Student: Which surface of the target does this binder cover? The target is a DnaA N-terminal domain-containing protein from Oceanobacillus, and the design is a 93-residue minibinder.

Target sequence: MDVEQLWSEVLERIQQRIQKASYDTWFKNTKAVEMKDNLLIIETANEFQRDWLENRYKEQVEELLYVLTGERLKASFTIGEKMMMTSSTTEAHSQTKYIDVSDLLKKIENLERRVSELEKK

Starting binder: DEEEEEGEDEEDEMMLILIRILQQMYEQMNRMMAEVEELIEELEEAMDEGEDEEEAEELAEELRELLPMMRKILAQMQRILRFLRRMARARSQ

Structure prediction before any mutation:
């Protein structure tokens, strides 16, 4: 079983175990790129995805790797090199205009307020 | 002359890298917002009708970790945007 097939099977099991929104947030767009010395290397799209997988899902992933292979494999999460692919300065500037930080802040504050109201006891 | 052109090429490359990072942060933020919205709805349901206190506790714990992370991402996005806008303004003058 090559690394891509192995990772696909892990992802299938993860999808059965966690909520779709959580899977879409943390596991979608990941891929295994190589296995070296029982270490499976998985690429992620950004540092937040890498860190979250490393801190919250690493043990579960390694558990599934053992179930699927019978070997105690380790997982390592990295950031892919595709972060350097961008068009031009003009296109890049127009891409930042749709990002409204003030709007994002208001949405986050609303989510925080809703959670706080549910947790007040 | 060539020194100025070389300097502009390096600034353009840095700006493109930062914009790429900003896009990734924005996409991640949107996915996390969708996740948080779903978790809040499930928590509301668990508290309104359900008596599954264990599920409600797990949902609340995940929310407590996600929301501060979203604020951290937003703060980094604000820094990058401020820097990019200062660079764009300086270059247009």
């Amino acid at each position: 079983m090559d690394v891509e097939q192995l990772w696909s099977e892990v992802l299938e099991r993860i999808q059965q175990r966690i909520q779709k929104a959580s899977y879409d947030t943390w596991f979608k767009n990941t891929k295994a790129v190589e296995m070296k010395d029982n270490l499976l290397i998985i690429e992620t799209a950004n540092e937040f995805q890498r860190d979250w997988l490393e801190n919250r899902y690493k043990e579960q992933v390694e558990e599934l790797l053992y179930v699927l292979t019978g070997e105690r494999l380790k997982a390592s999460f990295t950031i892919g090199e595709k972060m350097m692919m961008t068009s031009s300065t003009t296109e890049a500037h127009s891409q930042t205009k749709y990002i409204d930080v003030s709007d994002l802040l208001k949405k986050i504050e609303n989510l925080e307020r809703r959670v706080s109201e549910l947790e007040k006891k | 002359d060539e020194e100025e052109e070389e300097g502009e090429d390096e600034e353009d490359e840095m700006m493109l890298i930062l914009i790429r990072i900003l896009q990734q942060m924005y996409e991640q933020m949107n996915r996390m917002m969708a996740e948080v919205e779903e978790l809040i709805e499930e928590l509301e349901e668990a508290m309104d009708e359900g008596e599954d206190e264990e599920e409600a506790e797990e949902l609340a714990e995940e929310l407590r970790e996600l929301l501060p992370m979203m604020r951290k991402i937003l703060a980094q996005m604000q820094r990058i945007l401020r820097f990019l806008r200062r660079m764009a303004r300086a270059r247009s003058q």

Tutor: Two binder helices cover a patch around the target's T25, W26, F48 and W52, and a long stretch from about T89 to L118 that includes a hydrophobic stripe of L104, I108, L111 and V115. All the structures and binding effects we discuss are computed predictions, with no laboratory measurement behind them. Each variant is compared with its parent, the best design so far.

Student: What does Q24Y/R71D/I73V/L74V do? Binder Q24 grazes target A45 and N46, R71 pairs with target E112, I73 rests on target F48, and L74 sits among target V101, L104, L105 and I108.

Tutor: It is predicted to weaken binding greatly. No reliable complex emerges, so the new contacts are unknown. Placing aspartate opposite a glutamate and shortening two hydrophobic side chains are both plausible causes.

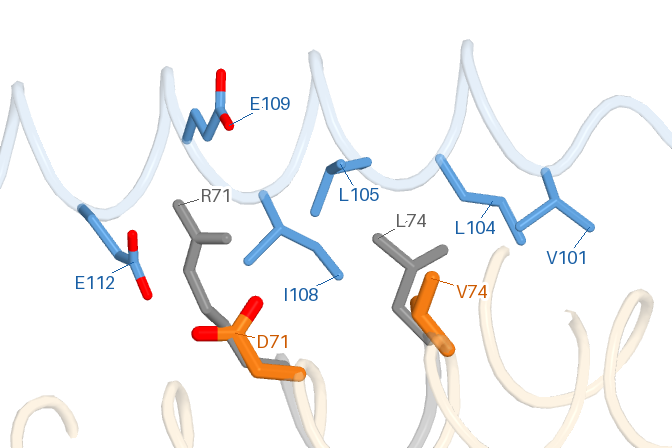
Binder L74V and R71D, with old side chains in gray and new ones in orange, beside target L104, I108 and E112 in blue. In every panel, a dashed line is a polar contact in that particular model; the text counts only contacts that most of the models share.

Student: And I17R/M32V? Binder I17 has no lasting contact with the target, while M32 lies against target W26.

Tutor: This pair is predicted to strengthen binding, and the variant becomes the parent. Valine still meets W26, and the arginine finds no steady partner. A compact side chain may suit that ring better than flexible methionine, though neither substitution is tested alone.

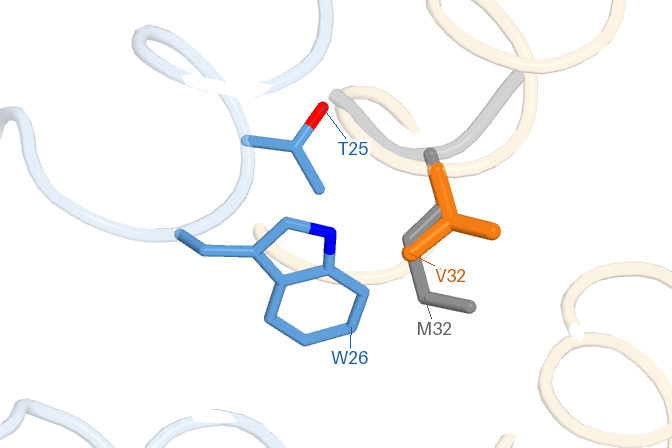
Binder M32V beside target T25 and W26.

Student: How about L22A/E35I? Binder L22 touches target I99. E35 lies over target A21, S22 and T25, and hydrogen-bonds to S22, T25 and W26.

Tutor: Binding is predicted to weaken sharply. Alanine hardly reaches I99, while isoleucine contacts target A21, T25 and W26 without the hydrogen bonds. Lost packing at 22 or a poor fit at 35 could be responsible.

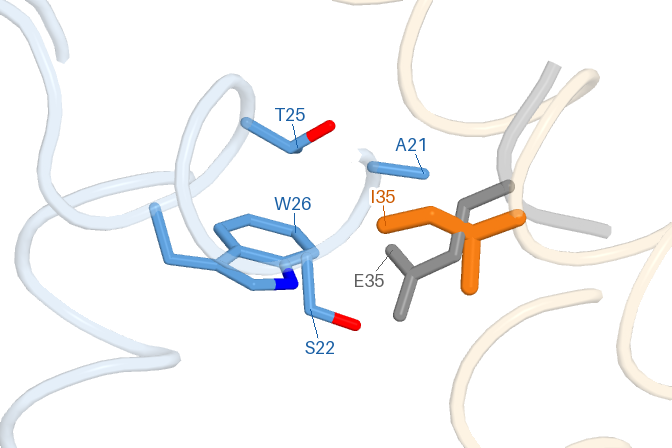
Binder E35I with target A21, S22, T25 and W26.

Student: What of M15R/R31S/E35V/M70L? Binder M15 has no steady partner, R31 touches target T25 and bonds to it through the backbone, E35 has those same hydrogen bonds, and M70 meets target I108 and L111.

Tutor: Together they are predicted to strengthen binding, and all four are carried forward. R15 brushes target H93, S31 keeps the backbone bond, V35 covers target A21 and T25, and L70 stays on I108. The glutamate's hydrogen bonds are evidently dispensable here, perhaps because a small nonpolar group suits the methyl groups of A21 and T25. The credit remains shared.

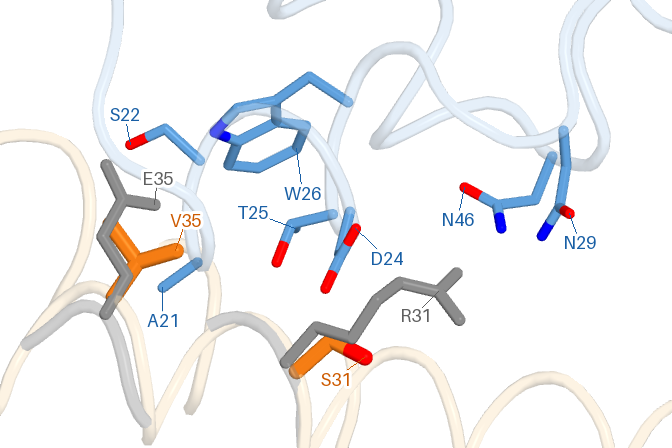
Binder E35V and R31S near target A21, T25 and W26.

Student: Consider M29W/V36Y/E38L/M47Q. In that order, the old residues touch the target at I108, at L111, at Q19 and A21, and at L118 and K121.

Tutor: That set is predicted to weaken binding. The binder shifts: W29 lands on target L111 and V115, Y36 moves to L118, L38 retains only Q19, and Q47 has no stable contact. The bulky rings may push the helix out of register along the stripe.

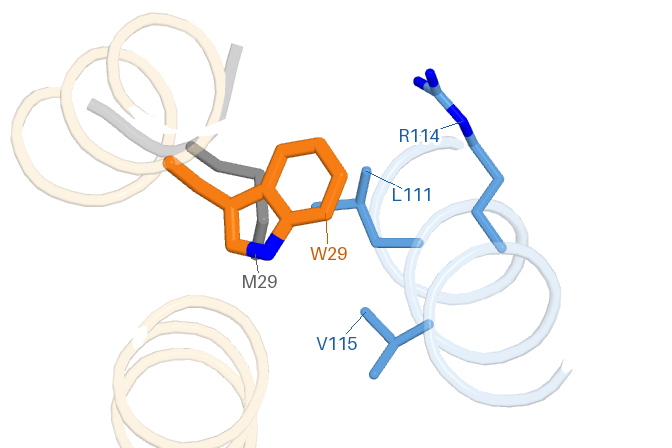
Binder M29W near target L111 and V115, with the old binder laid onto the new pose.

Student: What happens with V35I/E37D? Binder V35 covers target A21 and T25, and E37 skims target L111 and R114.

Tutor: Predicted binding weakens greatly, even though D37 gains a salt bridge to R114. Isoleucine again reaches target W26, and distant contacts with target T89 and A92 disappear. Both variants with isoleucine here fare badly, suggesting that its extra carbon unsettles the helix, although each carries another substitution.

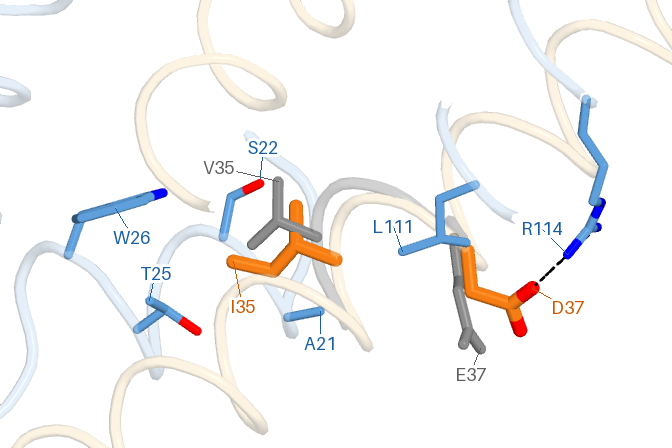
Binder V35I and E37D with target T25, W26 and R114.

Student: And Q24F/Q76F? Binder Q24 touches target M84 and bonds to its backbone, while Q76 bonds to target E47 and leans on F48.

Tutor: These are predicted to weaken binding. F24 settles against target A45 and N46, and F76 finds no regular partner. Phenylalanine side chains cannot make the glutamines' hydrogen bonds, and apparently offer too little packing in exchange.

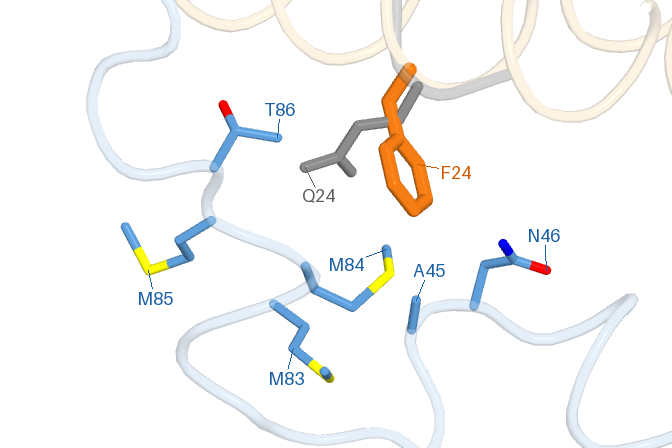
Binder Q24F among target A45, N46 and M84.

Student: What about L63F/L74M? Binder L63 rests on target V115, and L74 on target V101, L104, L105 and I108.

Tutor: The prediction is for much weaker binding. Both new residues keep those partners, so the local contacts do not explain it. Distant contacts with target T89, H93 and T96 are lost, hinting that side-chain shape affects how the whole binder sits.

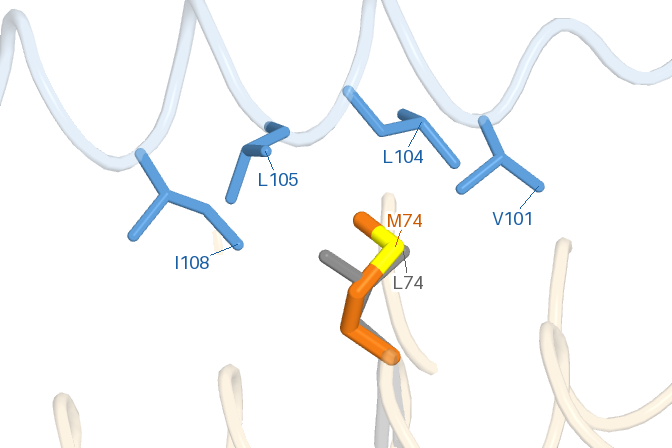
Binder L74M with target V101, L104, L105 and I108.

Student: How does I19W/E42F/L63Q fare? Binder I19 meets target A92, H93 and T96, E42 hydrogen-bonds to target Q19, and L63 touches target V115.

Tutor: It is predicted to weaken binding severely, and the binder cannot be placed with confidence. Crowding at 19, a missing hydrogen bond at 42 and a polar group facing V115 could each contribute.

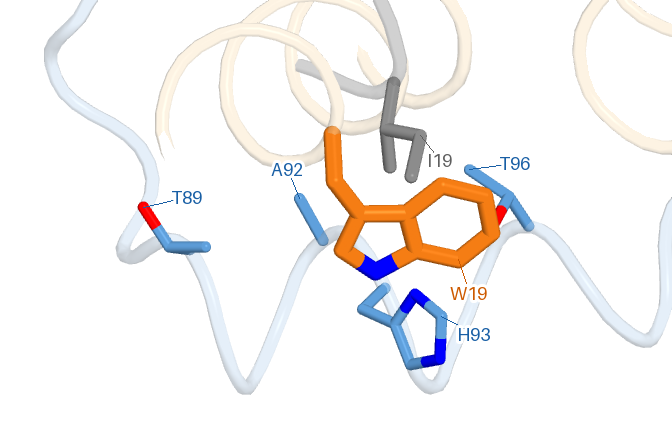
Binder I19W near target A92, H93 and T96, with the variant laid onto the parent's pose.

Student: And M33Q/I40L? Binder M33 lies against target K107 and L111, and I40 against target R114 and V115.

Tutor: Binding is predicted to weaken. Q33 keeps K107 but loses L111, while L40 adds L111 to its partners. That addition may not make up for removing a hydrophobic side chain at 33.

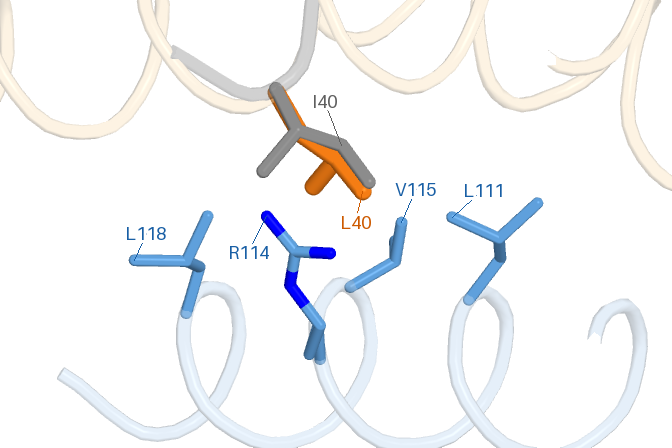
Binder I40L beside target L111, R114 and V115.

Student: Take Q28R/L63I. Binder Q28 touches and hydrogen-bonds to target N46, and L63 sits on target V115.

Tutor: A large weakening of binding is predicted. R28 bonds to the backbone of target T25 instead, I63 stays on V115, and contacts with target T89, A92 and H93 drop away. Either the lost N46 bond or the different branching at 63 might be the cause.

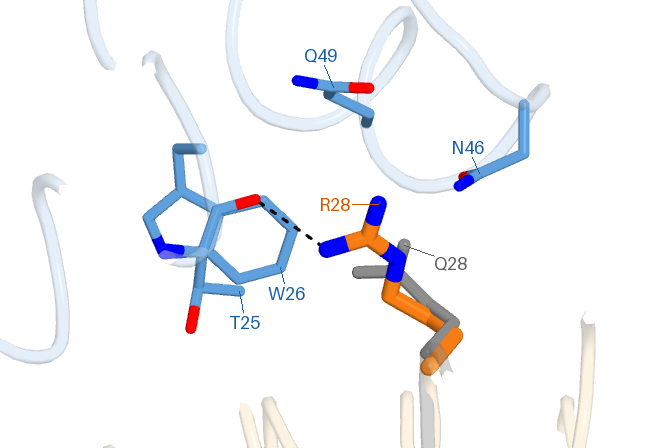
Binder Q28R with target T25 and N46.

Student: What does E61D/L67F do? Binder E61 only grazes target R56, whereas L67 meets target L111, E112 and V115.

Tutor: Predicted binding is essentially unchanged, so the parent stays. D61 remains peripheral and F67 keeps the leucine's partners, suggesting that this site has room for a ring.

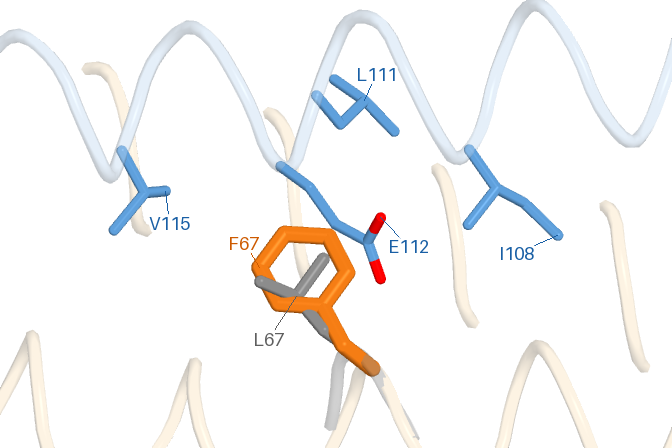
Binder L67F against target L111, E112 and V115.

Student: And Q24R/L63K/R71K? Binder Q24 bonds to the backbone of target M84, L63 touches target V115, and R71 forms a salt bridge with target E112.

Tutor: This combination is predicted to weaken binding greatly, leaving no dependable pose. A charge against hydrophobic V115 is a likely problem. Lysine preserves the charge at 71, but we cannot tell whether it would serve there on its own.

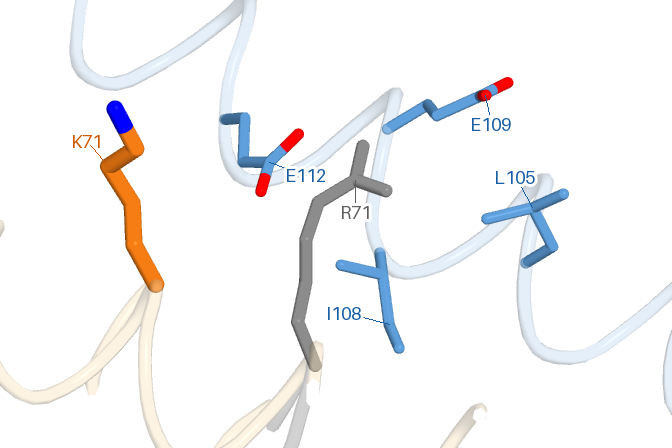
Binder R71K near target I108 and E112, with the variant laid onto the parent's pose.

Student: How about Q23I/Q24N/S31R/Q76S? Binder Q23 touches target A92 and bonds to Q95. The others hydrogen-bond to target M84, T25 and E47 respectively, with Q76 also on F48.

Tutor: Binding is predicted to stay about level, and nothing is carried forward. I23 touches target Q95, N24 bonds to target N46, R31 retains the backbone bond to T25, and S76 scarcely reaches F48. These positions seem adaptable, and a backbone bond need not depend on the side chain.

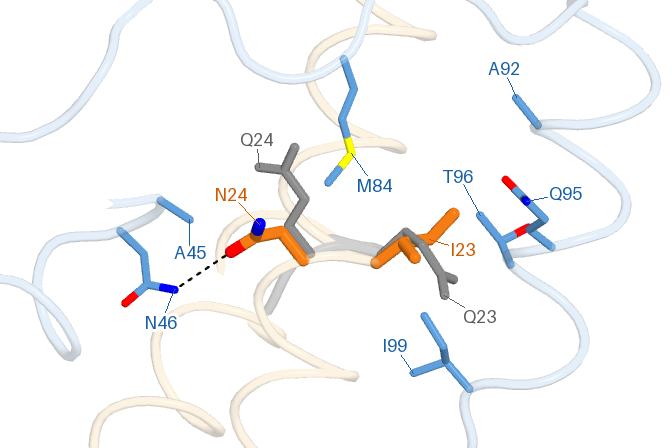
Binder Q23I and Q24N with target N46, M84 and Q95.

Student: What of Y26H/Q76A? Binder Y26 lies on target I99 and L104, and Q76 engages target E47 and F48.

Tutor: It makes little difference to predicted binding, and the parent is retained. Histidine keeps the tyrosine's partners, while alanine loses contact. Once more, the glutamine at 76 appears to contribute little.

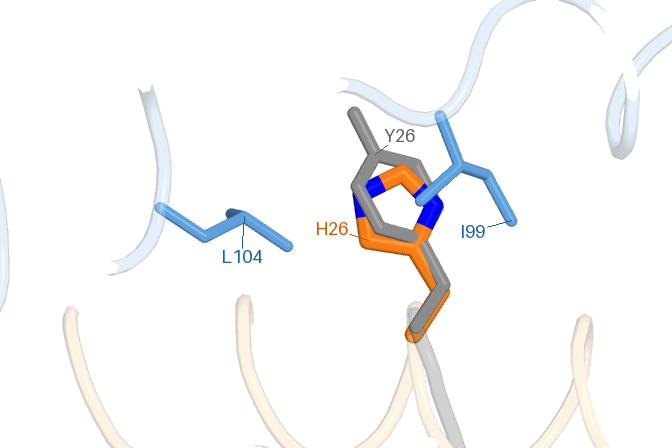
Binder Y26H beside target I99 and L104.

Student: And L63F/E65P? Binder L63 meets target V115, while E65 rests on target W52 and pairs with R56.

Tutor: They are predicted to weaken binding sharply. F63 still touches V115 and P65 touches W52, but the salt bridge is gone. Proline may distort the helix, though L63F also appears in an earlier variant that fares badly.

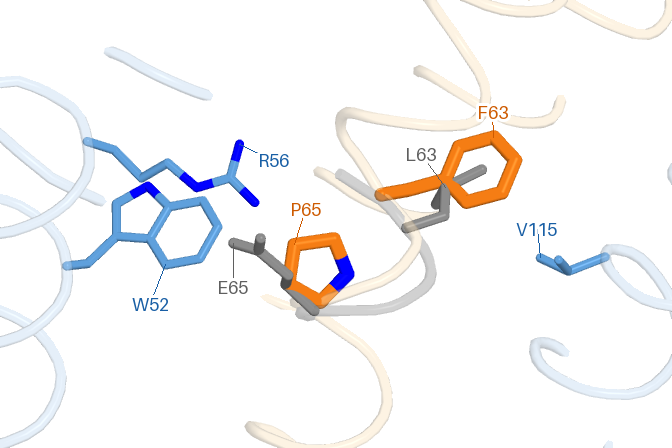
Binder E65P and L63F with target W52, R56 and V115.

Student: What happens with M47V/L63K/R71F? Binder M47 contacts target L118 and K121, L63 contacts target V115, and R71 pairs with target E112.

Tutor: Predicted binding is far weaker, with no trustworthy placement of the binder. Plausibly, valine is too short, lysine brings charge to a nonpolar contact, and phenylalanine forfeits a useful salt bridge.

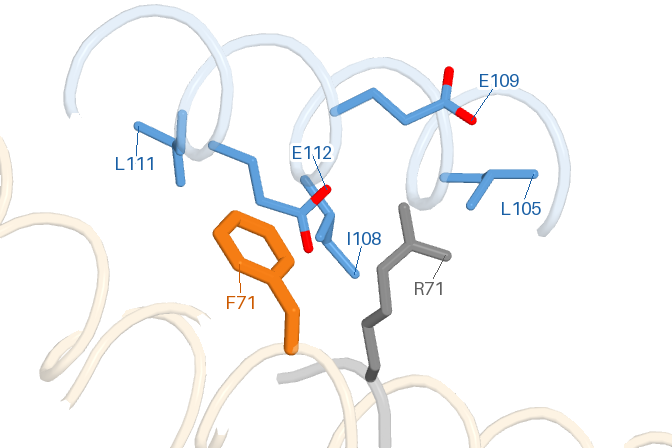
Binder R71F near target I108 and E112, with the variant laid onto the parent's pose.

Student: How about M25Y/M29I/K72R? Binder M25 skims target F48, M29 meets target I108, and K72 leans on F48.

Tutor: This variant is predicted to strengthen binding and becomes the parent. Y25 lies against target E47 and F48 and hydrogen-bonds to E47, I29 contacts target L104, and R72 only brushes F48. Tyrosine offers a ring to an aromatic neighbor and a hydroxyl to an acidic one, which could explain the gain, but its effect is not isolated.

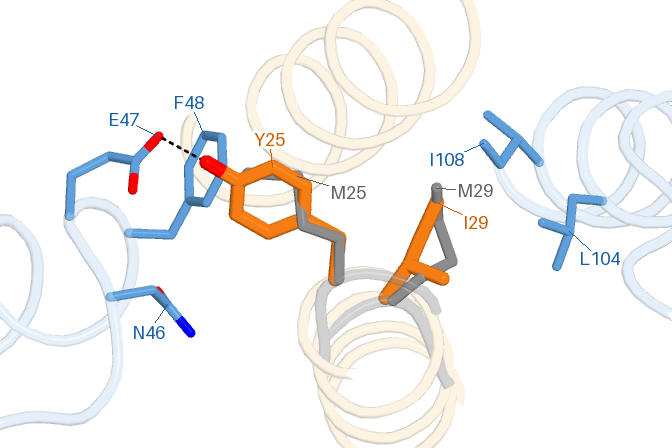
Binder M25Y and M29I with target E47, F48, L104 and I108.

Student: Which design is best overall?

Tutor: That one, carrying M15R/I17R/M25Y/M29I/R31S/M32V/E35V/M70L/K72R. It is predicted to bind much more strongly than the starting design, with a confidently modelled interface.

Final binder: DEEEEEGEDEEDEMRLRLIRILQQYYEQINSVMAVVEELIEELEEAMDEGEDEEEAEELAEELRELLPMLRRILAQMQRILRFLRRMARARSQ

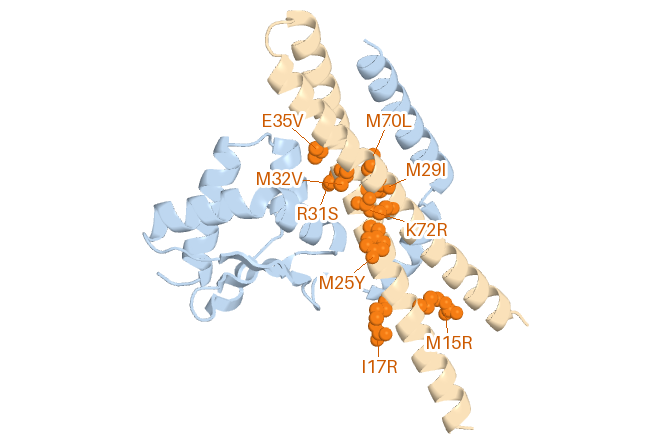
The final complex, with the target in pale blue, the binder in pale orange and side chains that differ from the start as orange spheres.

Student: So what does this target want from a binder?

Tutor: The predictions favor closely fitted hydrophobic side chains along the target's stripe, supplied by binder I29, M33, V36, I40, L63, L67, L70 and L74. Leucine at 63 looks especially worth keeping: every variant replacing it fares far worse, although none changes it alone. Binder I19 and L22 extend the packing toward target A92 through I99.

On the other patch, they favor compact valines at binder 32 and 35, tyrosine at 25, and L66, M69 and I73 against the target's aromatic rings. Polar links worth preserving join binder Q28, E65 and R71 to target N46, R56 and E112 respectively. Binder positions 23, 26, 31, 61, 67 and 76 appear to allow some variety.

With the caution that these substitutions all come in combinations, the predictions argue against large rings at binder 19, 29 and 36, isoleucine at 35, proline at 65, and polar or charged side chains facing the hydrophobic stripe.